The target is an ATP-binding protein from Scleractinia, or possibly one domain of it.

Target sequence: MRKGQKYMAQEDGRVYFYFEKLGFPSGTFRQVLSKYVNGLLNTKGGMLVFGVEPRSRKIIGCDIKTRLHEDLFRLEFDNEVRTTRPTVSPSLCRFVVTRLEDFPGLSILEIKIGAGPIGEMFMNHAEQVFVVRRRQLFGPLIPQEIKDLVIAKYREEITSTCNLLSPVPKEKESQDPQVE

Starting binder: SHPFYIKLFMSSKKFRKGNFDYEIEEIMDEFLEPMKKLAKFKKKNPKLAEELFERQKHFIRLLEKLLKAIGDEKAAKYLKKKFKEGKKIYKKVS

Predicted complex (target, then binder):
């Protein structure tokens, strides 16, 4: 990766959030993580990319110069994940630093968050719940919104289970003839 | 001695009056149909059937905790009753 090149997102329908600097927008790295990691866990997962200008998607680089710097930011990420409830499986999280070829003092940080298991609702260290809808972060949710989220997740599970167990869903008539 | 769910209780009470039992009643009535299907499916793939049943149980547990935290014991009892009914349907088929 080189400074000024366009960052190439994977064409897999994954959600991407781009940040120019570490600690944007609230000035601390962990404050960004507490919102976005939570929102991605509670929905369909996605990517956080630091060192990329959000509008142009140009690679700017962020100030991860040394292995010590990388370890400090990894520790902040690990601390946010460890304080998330319920416990987040390590398999849902990847933290990757790539140094720029032309500017060794600059890097791209990529954080991949998988979707949390169906039936889980995650709270960050501040006991907040966020979600991602239409590629935007929403939250913290109020209590009624949290209840609505859990009910919606359960309706999806019921529907998914019924669809998986249906023997012939296509050209046959519905197996539920008496329900409206 | 007040977990996160007590905080939800204090905030949500203003917005739930009137229709709470209706929502829980509706979703739990929808629960029984998948239990019948899982019971039939057990013969084909007992490992997958048990996995899907456990997913249903995890959601029921989450809803029960939320209902208890917000102080709606009537809805929590109804949810537990319907889950026991669905569990009997799932376990009864051999």
């Amino acid at each position: 990766m080189r400074k000024g090149q366009k960052y190439m997102a994977q064409e897999d329908g994954r959600v991407y959030f781009y940040f120019e600097k570490l600690g944007f927008p609230s000035g601390t790295f962990r404050q960004v993580l507490s919102k976005y990691v939570n929102g991605l866990l509670n929905t369909k997962g996605g990517m956080l990319v630091f060192g990329v200008e959000p509008r142009s998607r140009k690679i700017i680089g962020c100030d991860i110069k040394t292995r010590l710097h990388e370890d400090l930011f990894r520790l902040e990420f690990d601390n946010e994940v460890r304080t998330t409830r319920p416990t987040v499986s390590p398999s849902l999280c990847r933290f990757v630093v790539t140094r720029l070829e032309d500017f060794p003092g600059l890097s791209i940080l990529e954080i991949k968050i998988g979707a949390g298991p169906i039936g889980e609702m995650f709270m960050n260290h501040a006991e907040q719940v966020f979600v991602v809808r239409r590629r935007q972060l929403f939250g913290p949710l109020i209590p009624q919104e949290i209840k609505d989220l859990v009910i919606a997740k359960y309706r999806e599970e019921i529907t998914s289970t019924c669809n998986l167990l249906s023997p012939v869903p296509k050209e046959k008539e519905s197996q539920d003839p008496q329900v409206e | 001695s007040h977990p996160f769910y007590i905080k939800l209780f204090m905030s949500s009470k203003k917005f739930r009056k009137g229709n709470f039992d209706y929502e829980i009643e509706e979703i739990m009535d929808e629960f029984l149909e998948p239990m019948k299907k899982l019971a039939k499916f057990k013969k084909k793939n007992p490992k997958l059937a048990e996995e899907l049943f456990e997913r249903q149980k995890h959601f029921i547990r989450l809803l029960e905790k939320l209902l208890k935290a917000i102080g709606d014991e009537k809805a929590a009892k109804y949810l537990k009753k319907k889950f026991k009914e669905g569990k009997k349907i799932y376990k009864k088929v051999s």

All structures and binding effects here are computed, not measured.

## Trial 1: Ser11 and Leu38

The binder takes phenylalanine in place of Ser11, a loop residue with no steady target contact, and histidine in place of Leu38, which rests against target Thr161 and Leu165 from helix 2. Swapped into the starting design, the pair is predicted to impair binding severely. No reliable complex emerges, plausibly because histidine is too polar for the leucine's site. The starting design remains the incumbent.

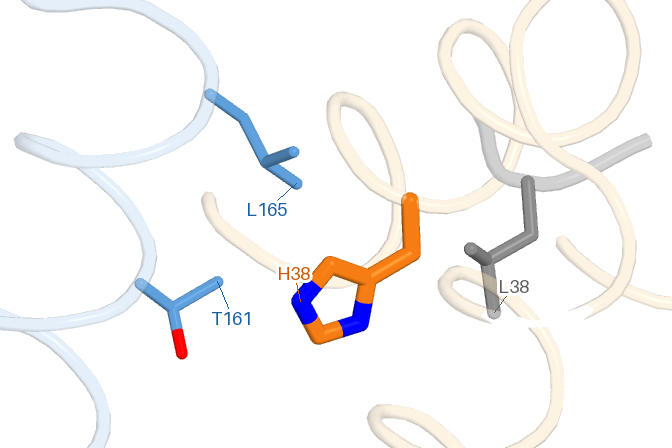
Histidine in place of Leu38 near Thr161 and Leu165, with the old side chain gray, the new orange and target residues blue. The close-ups each come from a single predicted structure, whose polar contacts are dashed; the description keeps to bonds found in a majority of the models.

## Trial 2: Ser11

Glutamate goes in place of the binder's non-contacting Ser11. For this binder, the mutation is predicted to be roughly neutral, and it is not kept. Binder Leu52 gains contact with target Leu164, but the glutamate finds no steady partner, which probably explains the tolerance.

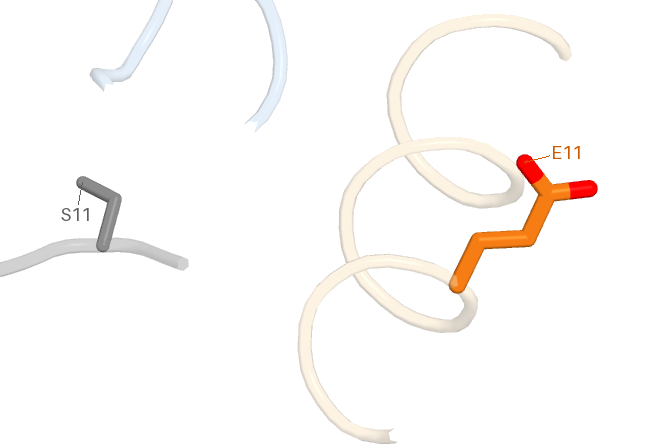
Glutamate in place of Ser11, with the old binder overlaid on the new pose and no target residue nearby.

## Trial 3: Leu52 and Arg55

Binder helix 3 takes glutamine in place of Leu52, which grazes target Glu157, Thr161, Leu164 and Leu165, and histidine in place of Arg55, which leans on Glu157. The predicted effect is unfavorable, and the incumbent stands. The binder's placement becomes uncertain; losing either hydrophobic surface or the positive charge near Glu157 could be responsible.

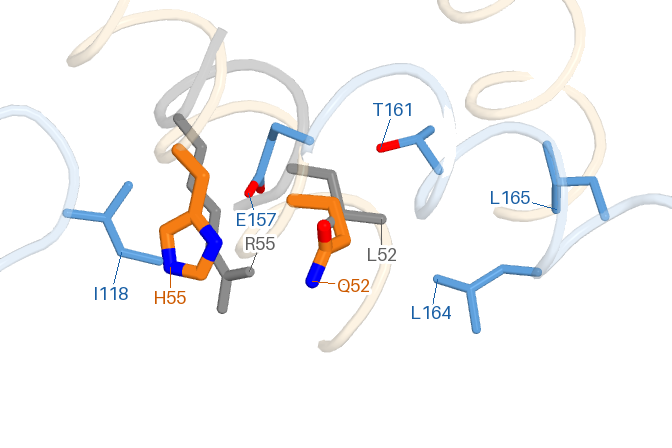
Glutamine and histidine in place of Leu52 and Arg55, near target Glu157, Thr161 and Leu164.

## Trial 4: Lys37 and Phe41

Isoleucine goes in place of both Lys37 and Phe41, helix 2 residues that touch target Leu165. Together they make predicted binding little different and are not kept. Both still reach Leu165, with Ile37 adding target Thr161 and Cys162 and Ile41 adding Leu164. Binder Leu38 loses Leu165, perhaps offsetting those gains.

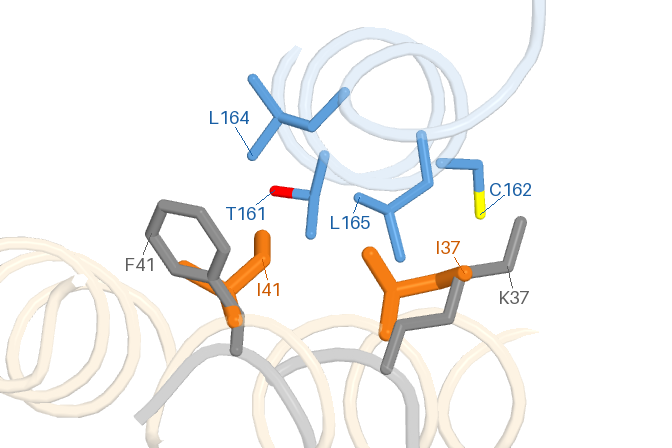
Isoleucines in place of Lys37 and Phe41 by target Thr161, Cys162, Leu164 and Leu165, with the old binder overlaid.

## Trial 5: Glu30 and Leu63

Lysine goes in place of Glu30, which forms a salt bridge from helix 2 to target Arg155, and valine in place of Leu63, which meets target Val150 from helix 3. Relative to the incumbent, this is predicted to be a poorer binder, and it is dropped. No dependable pose results. Charge repulsion and shortened hydrophobic reach are both possible causes.

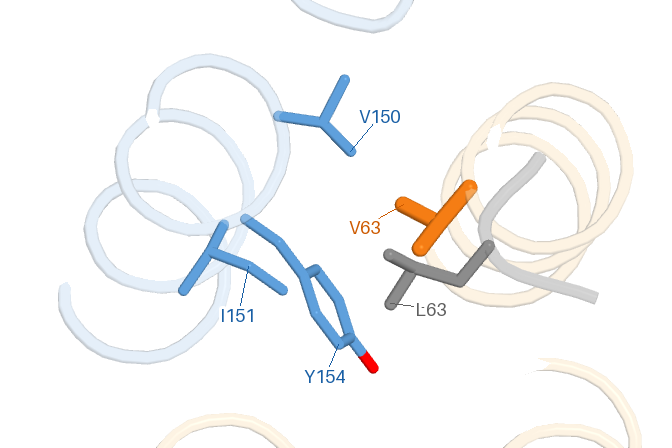
Valine in place of Leu63, near target Val150, Ile151 and Tyr154.

## Trial 6: Ser12 and Leu63

Methionine goes in place of Ser12, a loop residue brushing target Pro143, and arginine in place of Leu63, against target Val150. In this variant, the modelled hold on the target is far weaker, so neither is kept. The complex is poorly defined. Burying a charge at a hydrophobic site is the likelier cause, though it is not isolated.

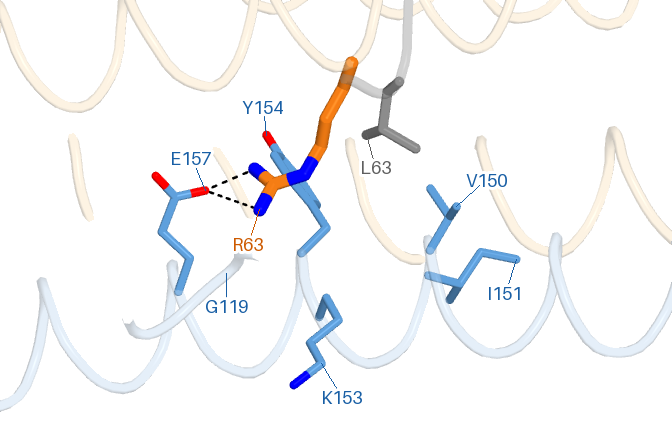
Arginine in place of Leu63, near target Val150, Ile151, Lys153 and Tyr154.

## Trial 7: Glu23

Helix 2 takes tryptophan in place of Glu23, which touches target Ile151 and lies near the similarly charged Asp148. Swapped into the incumbent, it greatly impairs predicted binding and is discarded. Although the like-charge pairing is gone, no trustworthy pose remains, so the ring may simply be too bulky here.

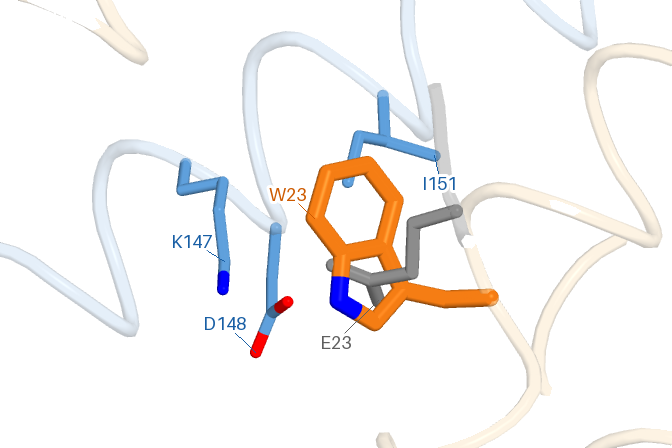
Tryptophan in place of Glu23, near target Lys147, Asp148 and Ile151.

## Trial 8: Leu63

Valine in place of Leu63, the partner of target Val150, now comes alone. For this binder, it is predicted to hinder binding severely, and leucine stays. The binder cannot be placed reliably, perhaps because valine is shorter and less suited to a helix. This mutation could account for the loss in trial 5, leaving no evidence that Lys30 is harmful.

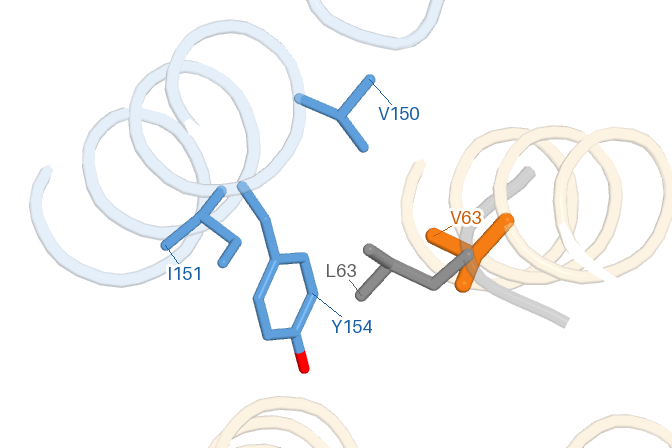
Valine in place of Leu63, beside target Val150, Ile151 and Tyr154.

## Trial 9: Leu38 and Gln56

Glutamate goes in place of Leu38, against target Thr161 and Leu165, and valine in place of Gln56, which hydrogen-bonds from helix 3 to target Tyr154. The computed effect is strongly unfavorable, and both are dropped. No credible complex forms. A charge beside Leu165, a side chain unable to bond with Tyr154, or both may be to blame.

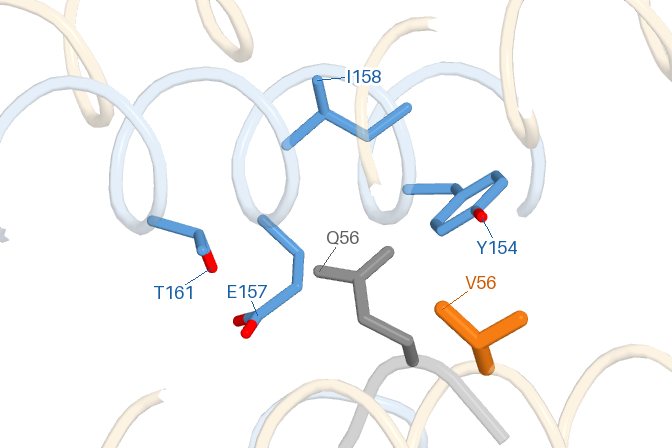
Valine in place of Gln56, overlaid on the earlier pose near target Tyr154, Glu157, Ile158 and Thr161.

## Trial 10: Phe59

Helix 3 takes methionine in place of Phe59, which spans the target's loop residues Ile118 and Gly119 and helical Lys153, Tyr154 and Glu157. The mutation makes predicted binding stronger and enters the incumbent. Methionine keeps these partners except Gly119. Binder Arg55 and His58 now reach Ile118, and Leu62 reaches Gly119, although Gln56 loses its hydrogen bond to Tyr154. A slimmer, flexible side chain may let the helix settle against the loop.

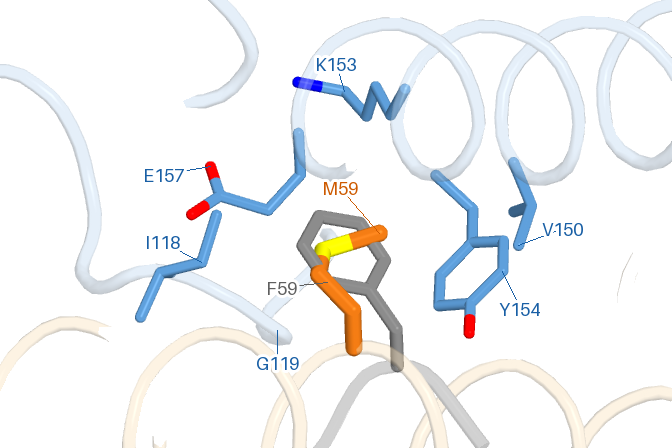
Methionine in place of Phe59, among target Ile118, Gly119, Lys153, Tyr154 and Glu157.

## Trial 11: Pro34

Helix 2 takes valine in place of Pro34, which touches target Cys162. Relative to the incumbent, this gives a better predicted binder and is carried forward. Valine meets target Thr161, binder Gln56 regains its bond to Tyr154, and binder Asp21 pairs with target Lys147, while some other contacts lapse. Removing proline restores a backbone hydrogen-bond donor and may make the helix more regular.

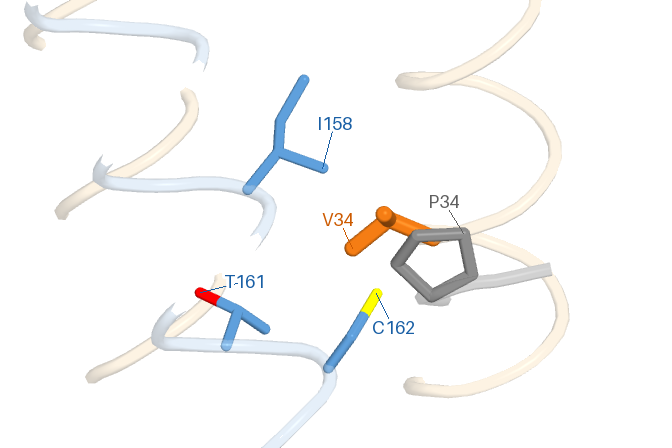
Valine in place of Pro34, near target Ile158, Thr161 and Cys162.

## Trial 12: Ile24

Phenylalanine goes in place of Ile24, which lies against target Ile151 from helix 2. In this variant, the predicted hold is weaker, so isoleucine stays. The ring finds no steady partner and the binder shifts, losing the salt bridge to target Lys147 and contacts with Ile118. The larger side chain probably does not fit.

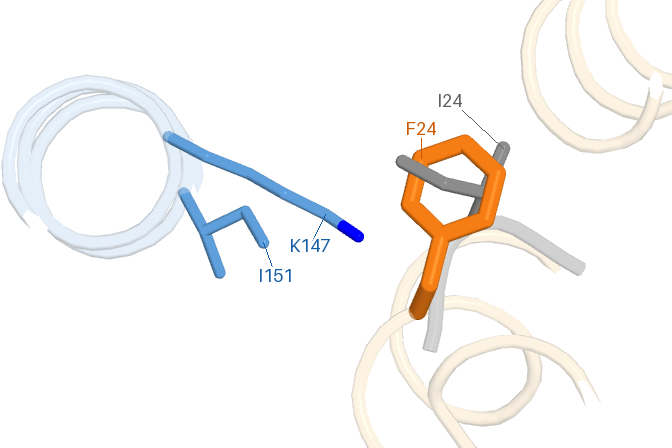
Phenylalanine in place of Ile24, near target Lys147 and Ile151.

## Trial 13: Tyr5 and Arg55

Phenylalanine goes in place of Tyr5, a helix 1 residue without steady target contact, and methionine in place of Arg55, which touches target Ile118 and forms a salt bridge with Glu157. Swapped into the incumbent, the pair impairs predicted binding and is dropped. Phe5 remains unengaged, while Met55 touches Glu157 without pairing charges, and binder Met59 slips off Ile118. Losing arginine is the likelier cause, though it is not tested alone.

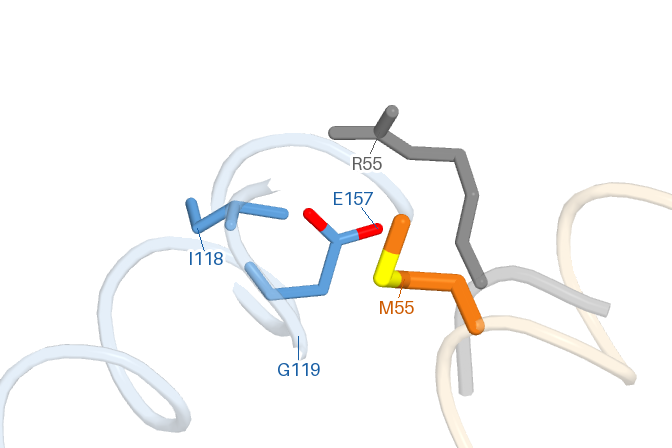
Methionine in place of Arg55, near target Ile118, Gly119 and Glu157.

## Trial 14: Asp21

Helix 2 takes serine in place of Asp21, the salt-bridge partner of target Lys147. For this binder, the mutation is computed to be about neutral and is not kept. The bridge disappears, but binder Phe20 meets Lys147 and Phe9 meets target Pro143. These may compensate, or the bridge may contribute little.

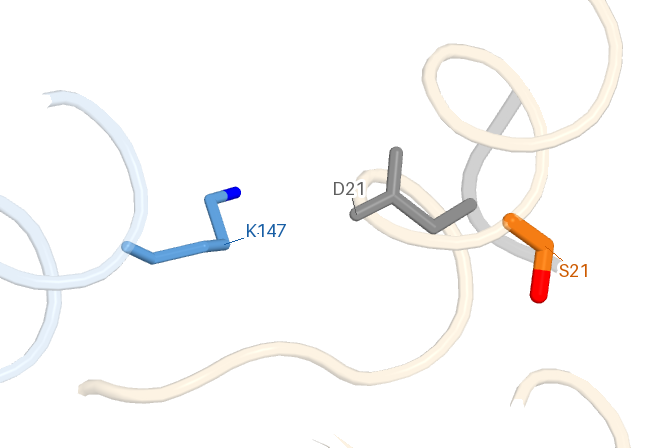
Serine in place of Asp21, near target Lys147.

## Trial 15: Leu52 and Met59

Glutamate goes in place of Leu52, now against target Thr161 and Leu164, and phenylalanine in place of Met59, against Ile118, Lys153 and Tyr154. The predicted effect is unfavorable, and the incumbent stands. The binder shifts, with Glu52 hydrogen-bonding to Thr161 but leaving Leu164 and approaching the target's negative Glu157. Phe59 recovers its original contacts, yet trial 10 favors methionine, so both mutations may contribute.

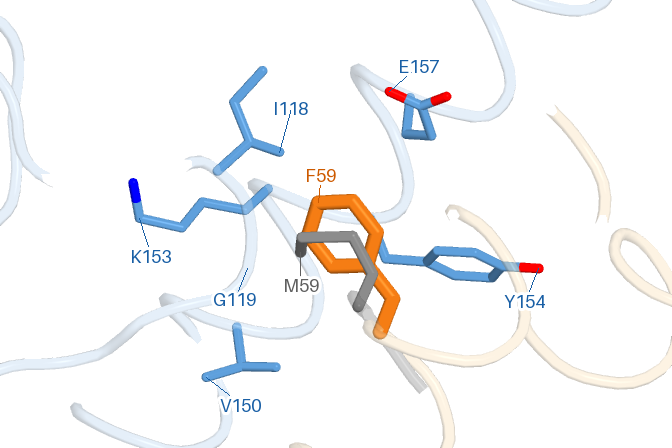
Phenylalanine in place of Met59, among target Ile118, Gly119, Lys153, Tyr154 and Glu157.

## Trial 16: Gln56 and His58

Helix 3 takes histidine in place of Gln56, which hydrogen-bonds to target Tyr154 and Thr161, and methionine in place of His58, which skims target Ile118 and Gly119. Together they make predicted binding stronger and join the incumbent. His56 preserves the hydrogen bonds and adds contact with target Glu157 and Ile158, while Met58 rests on Ile118. Closer packing at either position could explain the gain.

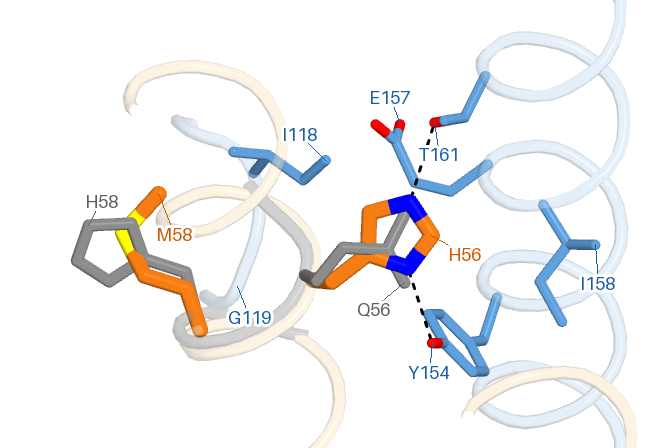
Histidine and methionine in place of Gln56 and His58, near target Ile118, Tyr154, Glu157, Ile158 and Thr161.

## Trial 17: Leu62

Helix 3 takes phenylalanine in place of Leu62, which touches target Gly119, Met121 and Val150. Relative to the incumbent, this is a poorer predicted binder, and leucine stays. The ring trades Gly119 for target Met123, and binder Ile27 trades target Ile158 for Ile151. The added bulk may fit the loop less well.

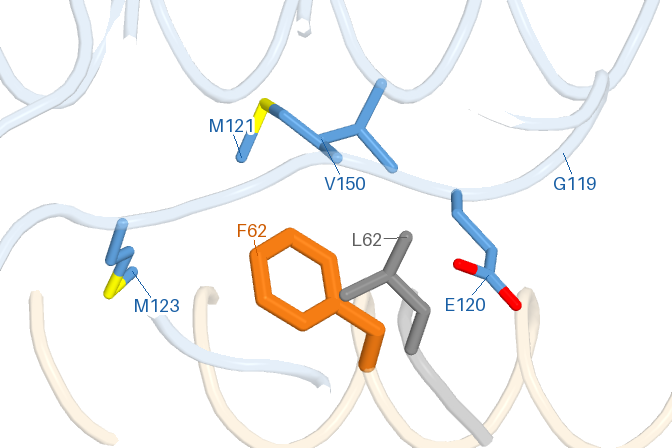
Phenylalanine in place of Leu62, near target Gly119, Met121, Met123 and Val150.

## Trial 18: Lys7 and Ile60

Arginine goes in place of Lys7, which has no steady target contact from helix 1, and leucine in place of Ile60, which meets target Tyr154 from helix 3. In this variant, the predicted hold is essentially unchanged, and neither is kept. Arg7 stays unengaged and Leu60 still meets Tyr154, as might be expected of conservative mutations.

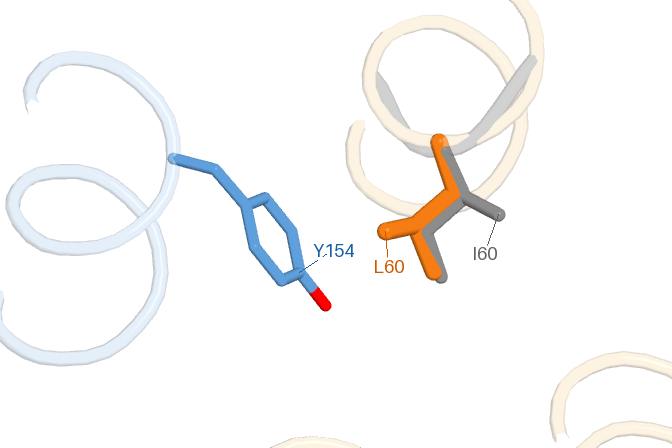
Leucine in place of Ile60, beside target Tyr154.

## The final design and what the target wants

The best design carries Val34, His56, Met58 and Met59, and is predicted to bind far better than the start.

Final binder: SHPFYIKLFMSSKKFRKGNFDYEIEEIMDEFLEVMKKLAKFKKKNPKLAEELFERHKMMIRLLEKLLKAIGDEKAAKYLKKKFKEGKKIYKKVS

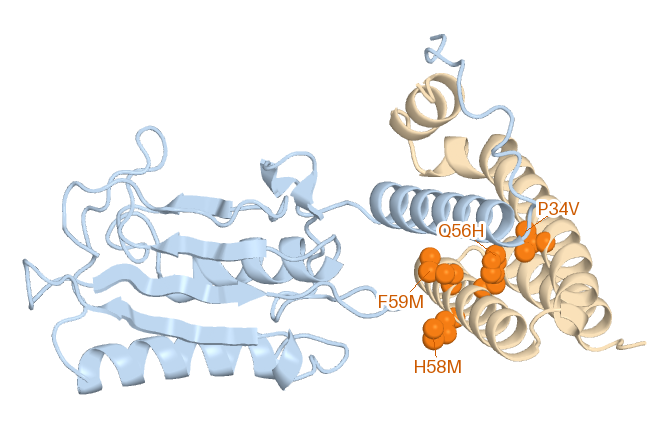
The final complex, with the target pale blue, the binder pale orange and the mutated side chains as orange spheres.

The predictions favor a largely hydrophobic face on binder helices 2 and 3, laid along the target helix from Ile146 to Leu165 and against the loop at Ile118. On helix 3, they favor leucines at 62 and 63 over target Val150, flexible methionine at 59, and either isoleucine or leucine at 60 against target Tyr154. A hydrogen-bonding histidine at 56 and methionine at 58 are favored as a pair. On helix 2, valine is preferred to proline at 34. Paired mutations also suggest, less firmly, keeping leucines at 38 and 52 and arginine at 55 opposite target Glu157.

Binder Glu26 and Glu30 pair with target Arg155, though their value is not isolated, and Asp21's salt bridge appears dispensable. The predictions argue against tryptophan at binder position 23, phenylalanine at 24, 59 or 62, valine at 63, and probably charged side chains at 38, 52 or 63.